Client: How does a binder grip a site where greasy methionine and phenylalanine side chains lie among acidic ones? It has to cover nonpolar surface without stranding the charges. The target is a response regulator from Fretibacterium, possibly just one domain of it.

The target sequence: MPRNVFIIDDADFMIDMIRMILEDADYRVVGASTDSVIALSQLRELAVAPKPTAVDIVIVDLHMPKLDGFETVRRLREIFPTAKVLLVTANSSLPVALKARELKIDGFVVKPFEPEVLVEQIARLA

The starting minibinder: FDGYSDEQVEIALKRAKKLSSGPMSNILDRIKKAKGYTDRELLSNFAKQMSKEDLEKVIAAAQ

Computed backbone of the complex, before any changes:
């Protein structure tokens, strides 16, 4: 049963890496963007199209140039309220962890990560 | 790697090479082939996921 994933990370290389790991594990990557503002526009288009595409999981990087990952999470939940959010970040500090709990982030992966760790964390969101 | 010397970059790339082993090496090899990266380009892109804090620790430890 494929699950639909959207990836938001400002590095093309990271998107490519995550996509390949997830597709090997039978997830379907329905979209990706290096720009959080463009990602939100793309998510809105998926939700309102005549034939809407479900987005089950959104992978979000915290550090992005235009809009930080936490604000991106707030906005994407207005579009897909039931989507699970997996945060992928190089920053695992206590303030970040507390804010992730406040926003009820569903999962958290610290860069650099092994492919198995990503797959395990995303599977737990099922 | 803006703001880092060539020597600091080499230290960071050496650390990234250690992190790129195992199951990750298969993923990285497939990306290299698909995108036409050199080994150095591949490793440089992979290394950029490390935080500034982690890079600074690695560089300091190597000195």
């Amino acid at each position: 049963m494929p699950r639909n994933v959207f990836i938001i990370d400002d590095a093309d290389f990271m998107i490519d890496m995550i996509r390949m790991i997830l597709e090997d594990a039978d997830y379907r990557v329905v979209g990706a963007s290096t720009d959080s503002v463009i990602a939100l526009s793309q998510l809105r288009e998926l939700a309102v199209a005549p034939k809407p595409t479900a987005v089950d999981i959104v992978i979000v990087d915290l550090h992005m140039p235009k809009l930080d990952g936490f604000e991106t999470v707030r906005r994407l939940r207005e579009i897909f309220p039931t989507a699970k959010v997996l945060l992928v970040t190089a920053n695992s500090s206590l303030p970040v962890a507390l804010k992730a709990r406040e926003l009820k982030i569903d999962g958290f992966v610290v860069k650099p990560f092994e492919p198995e760790v990503l797959v395990e964390q995303i599977a737990r969101l099922a | 790697f803006d703001g880092y010397s060539d020597e600091q970059v080499e230290i960071a790339l050496k650390r990234a090479k250690k992190l790129s082993s195992g199951p990750m090496s298969n993923i990285l090899d497939r990306i290299k082939k698909a995108k036409g990266y050199t080994d150095r380009e591949l490793l440089s892109n992979f290394a950029k996921q490390m935080s500034k804090e982690d890079l600074e620790k690695v560089i300091a430890a190597a000195q």

Consultant: The binder's second and third helices face target F13, M17 and M20, with target D16 and D24 nearby. All structures and binding effects here are computed, not measured. Each step edits the baseline, meaning the best binder so far, and is judged against it.

Client: Binder K35, in helix 2, forms a salt bridge with target D16. Is K35I a better binder, a worse one, or equivalent?

Consultant: A far worse binder, by prediction. No reliable bound arrangement emerges, probably because isoleucine cannot pair with the aspartate's charge.

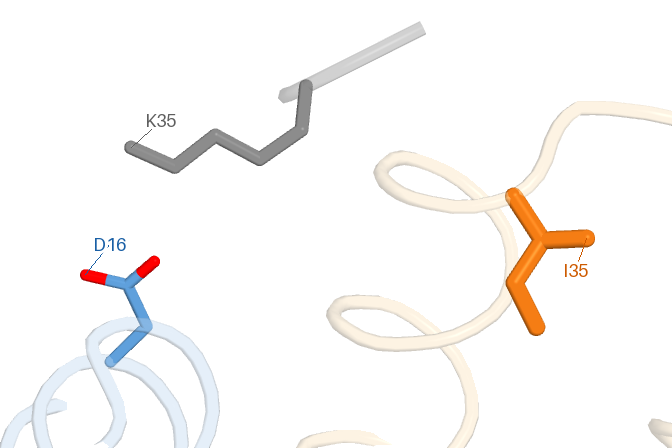
K35I beside target D16, overlaid on the earlier pose, with the old side chain gray, the new one orange and target residues blue. The close-ups each come from a single predicted structure, whose polar contacts are dashed; the discussion ignores those that don't recur across predictions.

Client: Binder I31, in helix 2, nestles among target F13, D16, M17 and M20. True or false: I31F would boost affinity.

Consultant: False; predicted affinity drops sharply. The binder finds no convincing placement, which suggests the ring is too bulky for this spot.

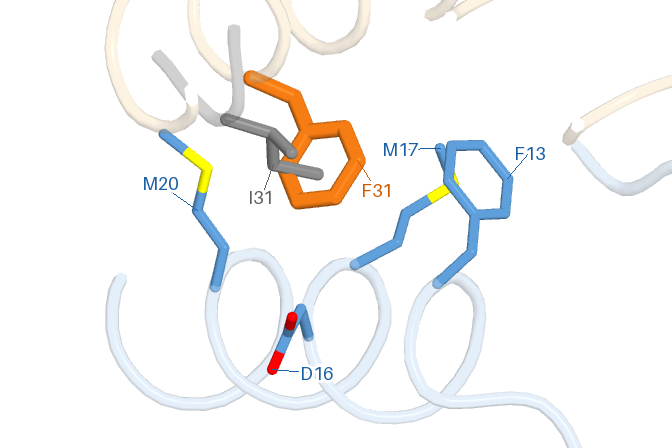
I31F among target F13, D16, M17 and M20.

Client: Binder F46, in helix 3, rests against target F13 and M17. Is F46Y a poorer binder than the baseline?

Consultant: No, it is predicted to be better, and F46Y is kept. Y46 touches target F13 but no longer M17. Elsewhere, binder S21 gains a hydrogen bond to target E114, while binder Y37 hydrogen-bonds to target D16 and binder K35 presses against it. The hydroxyl has no evident target partner, so the benefit may come from a shift in seating.

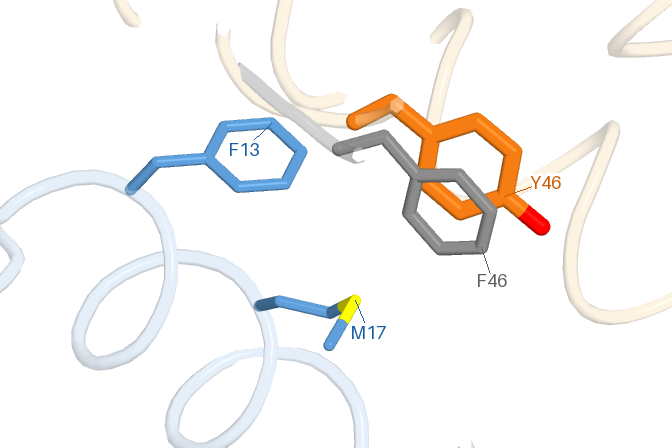
F46Y beside target F13 and M17.

Client: Binder I31 still meets target F13, D16, M17 and M20. After I31W, does the binder bind more or less avidly?

Consultant: Far less avidly, the prediction suggests. No dependable complex forms, and tryptophan presumably crowds the space as phenylalanine does.

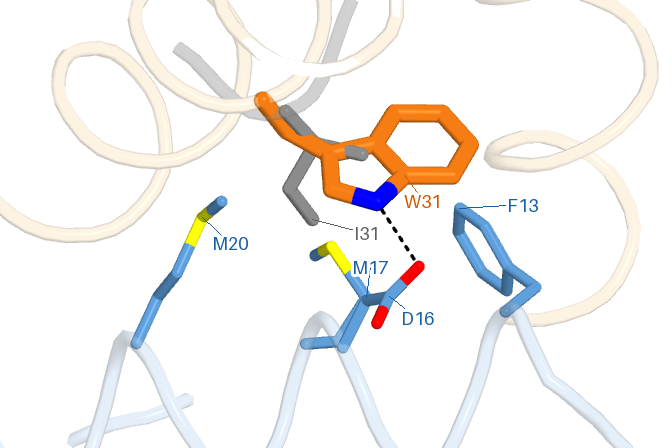
I31W among target F13, D16, M17 and M20.

Client: Binder M24, in helix 2, lies against target M17 and P115. Is M24S harmful or helpful to the complex?

Consultant: Harmful, as modelled. Serine makes no lasting target contact, and binder S21 and Y37 lose their hydrogen bonds, with Y37 also leaving target F13. Methionine's nonpolar reach may steady the wider interface.

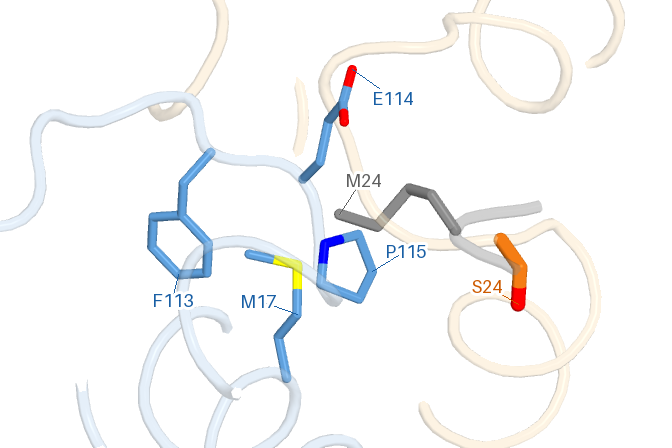
M24S near target M17, F113, E114 and P115.

Client: Binder S21, in a loop, hydrogen-bonds to target E114, and binder I27, in helix 2, touches target I21 and P115. Would S21E with I27Y make the binder better?

Consultant: Probably not; it looks worse in the prediction. Y27 adds target M20, and binder L19 and P23 gain contacts, but E21 has no steady partner and two contacts with target D16 go. Repulsion between binder E21 and target E114 could outweigh the added packing, though the edits cannot be judged separately.

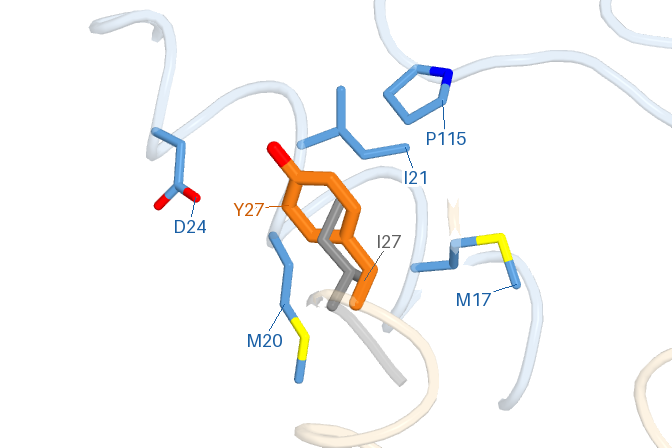
I27Y near target M17, M20, I21, D24 and P115.

Client: Binder R30, in helix 2, lies along target M20 and forms a salt bridge with target D24. Binder N45, in helix 3, touches target F13. Evaluate R30G with N45D: better, worse, or equivalent?

Consultant: A much worse binder is predicted, with no trustworthy placement. Glycine removes the bridge and may loosen the helix, while aspartate puts charge by a nonpolar ring. Either could be responsible.

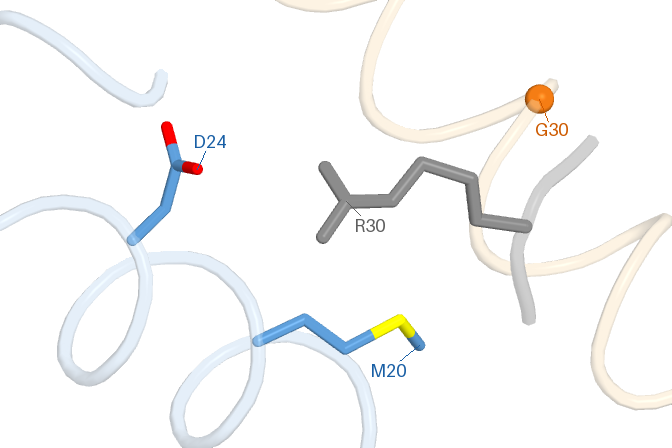
R30G beside target M20 and D24.

Client: Binder K35 presses on target D16 and pairs with its charge, and binder L42, in helix 3, touches target F13. True or false: K35V with L42E would raise affinity.

Consultant: False; computed affinity falls steeply, and the binding mode is uncertain. The pair plausibly costs both a salt bridge and nonpolar cover for target F13.

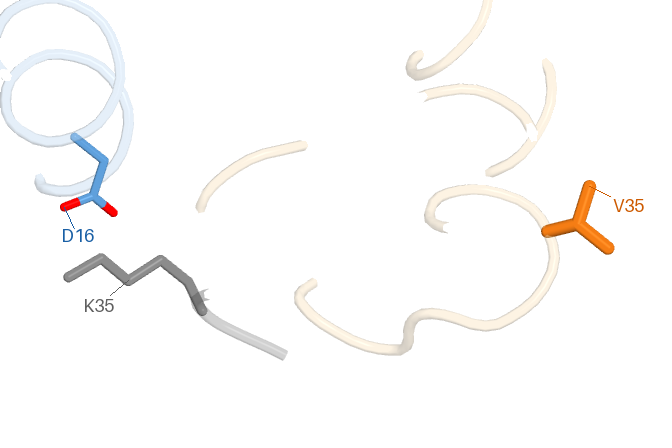
K35V beside target D16, overlaid on the earlier pose.

Client: Back to binder I31, surrounded by target F13, D16, M17 and M20. Is I31Y a poorer binder than the baseline?

Consultant: Yes, far poorer by prediction, with no well-defined complex. A hydroxyl might in principle reach target D16, but it apparently cannot make up for the ring's bulk.

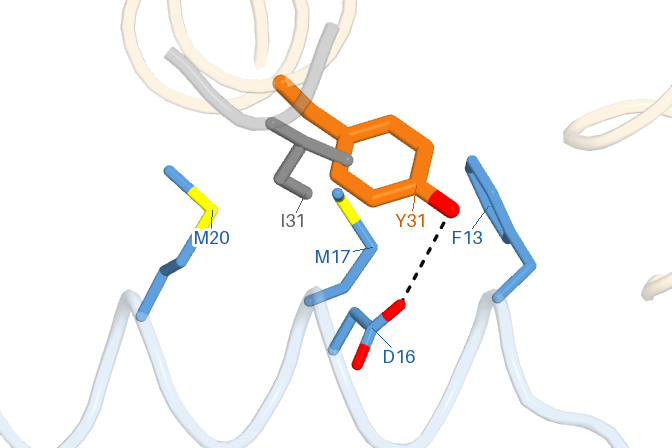
I31Y among target F13, D16, M17 and M20.

Client: Binder R30 contacts target M20 and D24. After R30I alone, is binding more or less avid?

Consultant: Much less avid, as computed, and the binder has no clear seat. Isoleucine could offer nonpolar contact to the methionine, so arginine's charge and reach are probably what is missed.

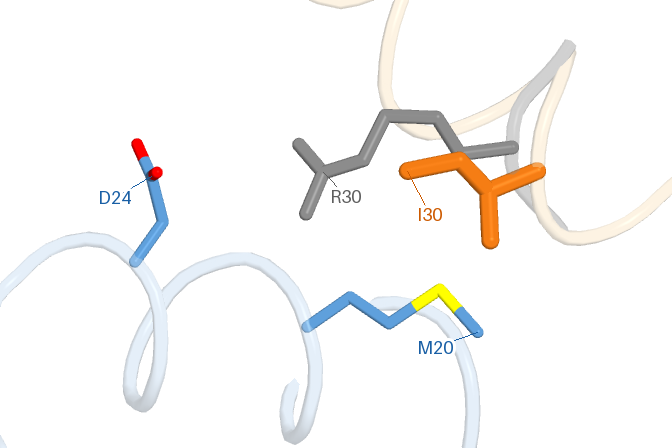
R30I beside target M20 and D24.

Client: With Y46 in place, binder I31 touches target F13, D16, M17 and M20. Is I31F harmful or helpful in this setting?

Consultant: Very harmful, the prediction says, again without a credible complex. F46Y seems to open no room for a ring here.

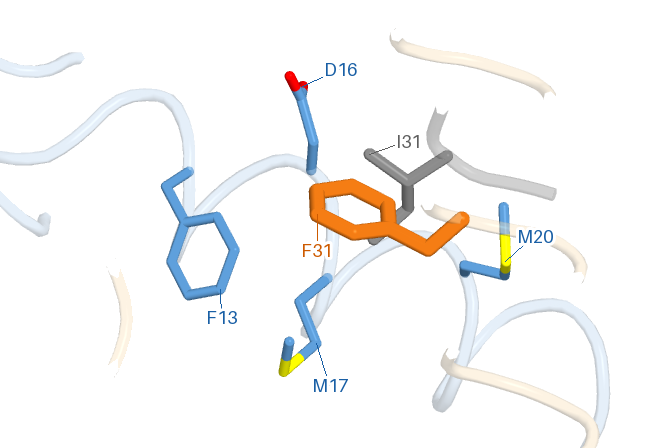
I31F among target F13, D16, M17 and M20.

Client: Neither binder F1, in the opening loop, nor binder A34, in helix 2, steadily touches the target. Would F1M with A34E make the binder better?

Consultant: Probably, yes; predicted binding improves and both edits stay. M1 has no steady contact, while E34 reaches target M20 and binder I27 meets target M17. However, binder Y37 loses its hydrogen bond to target D16, and binder K35 nears the like-charged target R19. The extra packing may explain the gain, but neither edit can be credited alone.

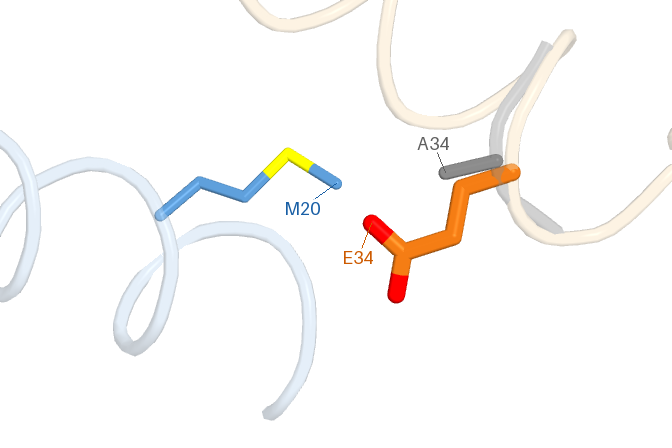
A34E beside target M20.

Client: Binder K35 now lies against target D16, bridging to it, with target R19 close by. Evaluate K35R: better, worse, or equivalent?

Consultant: A better binder, by prediction, so it joins the baseline. R35 keeps the bridge without the close approach to target R19, which may ease repulsion. Other changes are mixed: binder Y46 regains target M17, binder E34 nears the like-charged target D16, and binder Y37 and L42 leave target F13.

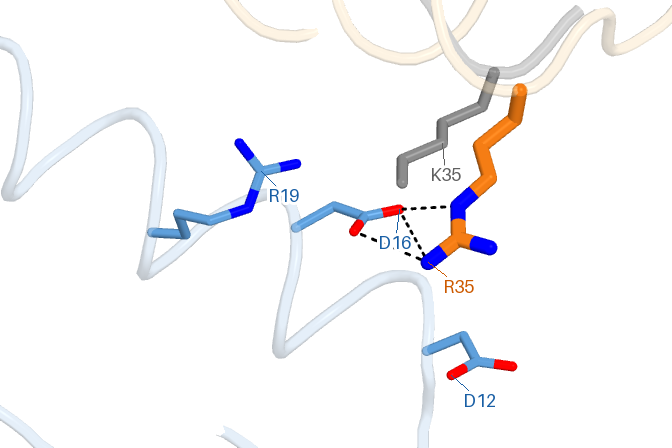
K35R near target D12, D16 and R19.

Client: Binder R30 touches target M20 and pairs with target D24, while binder R35 pairs with target D16. True or false: R30E with R35V would boost affinity.

Consultant: False; expected affinity goes far down, with no reliable docking. Both bridging charges are gone, and glutamate probably repels target D24.

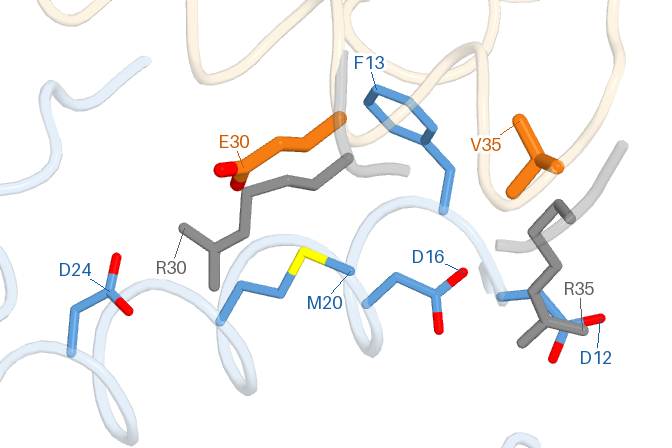
R30E and R35V near target D12, F13, D16, M20 and D24, overlaid on the earlier pose.

Client: In the binder's loops, S21 hydrogen-bonds to target E114 and M50 only grazes target P112. Is S21H with M50Y a poorer binder than the baseline?

Consultant: Yes, a far poorer one in the model. H21 touches target E114 without the hydrogen bond, and Y50 settles against target P112. The lost bond may matter, but these contacts hardly explain so large a drop.

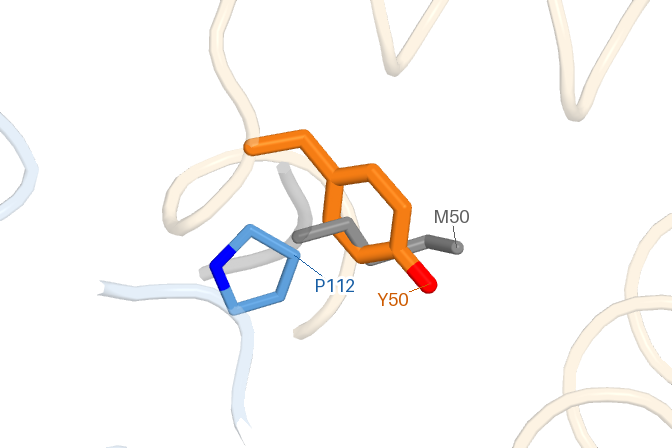
M50Y beside target P112, with the old binder overlaid on the new pose.

Client: Binder E34 now forms a salt bridge with target R19, touches target M20 and sits near target D16. Binder Y46 meets target F13 and M17. After E34P with Y46D, is binding more or less avid?

Consultant: Far less avid, it seems from the prediction, which gives no settled complex. Proline likely disturbs helix 2, and aspartate swaps a ring for a charge against nonpolar surface.

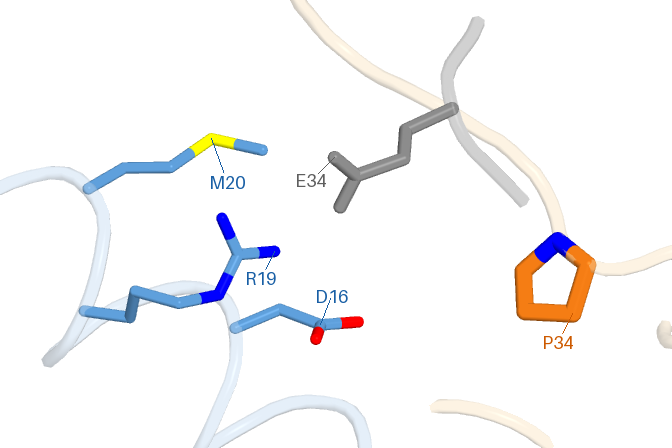
E34P near target D16, R19 and M20, overlaid on the earlier pose.

Client: Binder P23, early in helix 2, just brushes target P115, and binder I59, in helix 4, has no steady target contact. Is P23K with I59R harmful or helpful?

Consultant: Helpful, as predicted, and both are carried forward. K23 lies against target P115 and E116, while R59 stays off the interface. Binder I27 regains target P115, and binder L42 regains target F13. Lysine's length and charge may suit this acidic edge, though no salt bridge appears and I59R could contribute indirectly.

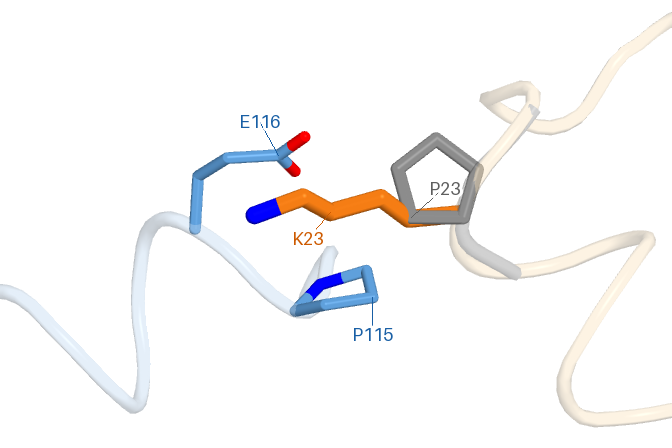
P23K beside target P115 and E116.

Client: Binder I31 contacts target F13, D16, M17 and M20, and binder Y46 contacts target F13. Would I31E with Y46E make the binder better?

Consultant: Probably not; it looks far worse as modelled, with no convincing bound state. Burying two carboxylates on a greasy patch beside target D16 is likely costly.

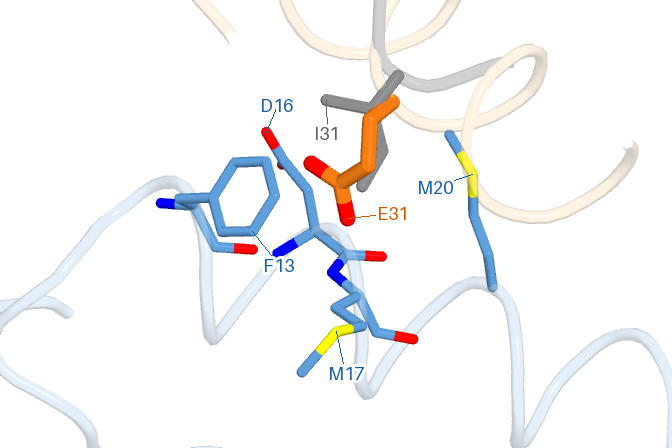
I31E among target F13, D16, M17 and M20, overlaid on the earlier pose.

Client: Binder L28, in helix 2, touches target F13. Binder E34 still bridges to target R19, next to target M20 and D16. Evaluate L28N with E34Y: better, worse, or equivalent?

Consultant: A far worse binder, by computation. N28 loses hold of target F13, and Y34 leans on target D16 with no bridge. Binder Q49 gains a hydrogen bond to target K111, but binder I27 leaves target P115 and binder I31 leaves target D16. Lost nonpolar cover and lost charge pairing may both count.

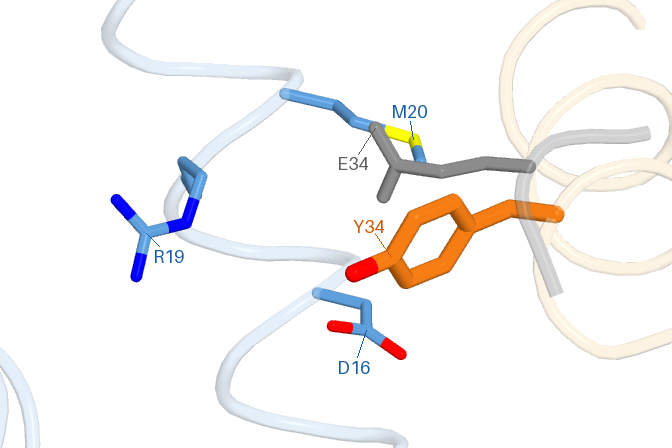
E34Y near target D16, R19 and M20.

Client: Which design is best overall?

Consultant: The one carrying F1M, P23K, A34E, K35R, F46Y and I59R. It is predicted to bind far better than the start, with a confidently modelled interface.

Its sequence: MDGYSDEQVEIALKRAKKLSSGKMSNILDRIKKERGYTDRELLSNYAKQMSKEDLEKVRAAAQ

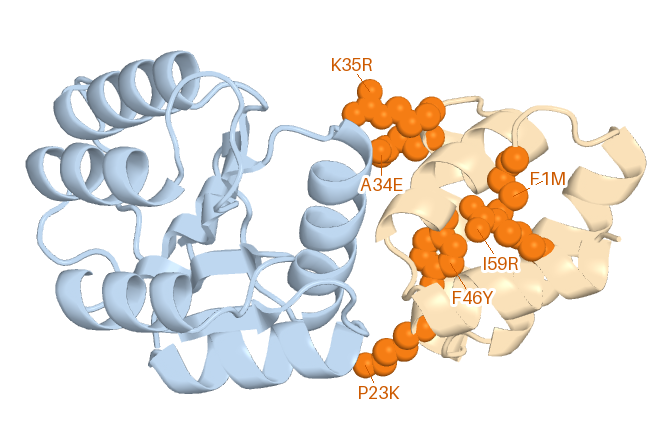
The whole final complex, with the target pale blue, the binder pale orange and side chains that differ from the start as orange spheres.

Client: So what does this target want from a binder?

Consultant: The predictions favor a nonpolar centre bordered by matched charges. Binder M24, I27, L28 and I31 cover the patch formed by target F13, M17, M20, I21 and P115. Binder L42, N45, Y46 and Q49 close around target F13, with tyrosine preferred to phenylalanine at 46.

At the border, they favor long positive side chains at binder 30 and 35 for target D24 and D16, with arginine ahead of lysine at 35. Binder S21 serves target E114, binder E34 serves target R19, and binder K23 reaches target P115 and E116, though the evidence for those three comes only from paired edits.

They argue against aromatic rings at binder 31, a small polar residue at 24, and nonpolar replacements at 30 or 35. Less directly, paired edits warn against acids facing target F13 and against glycine or proline within helix 2.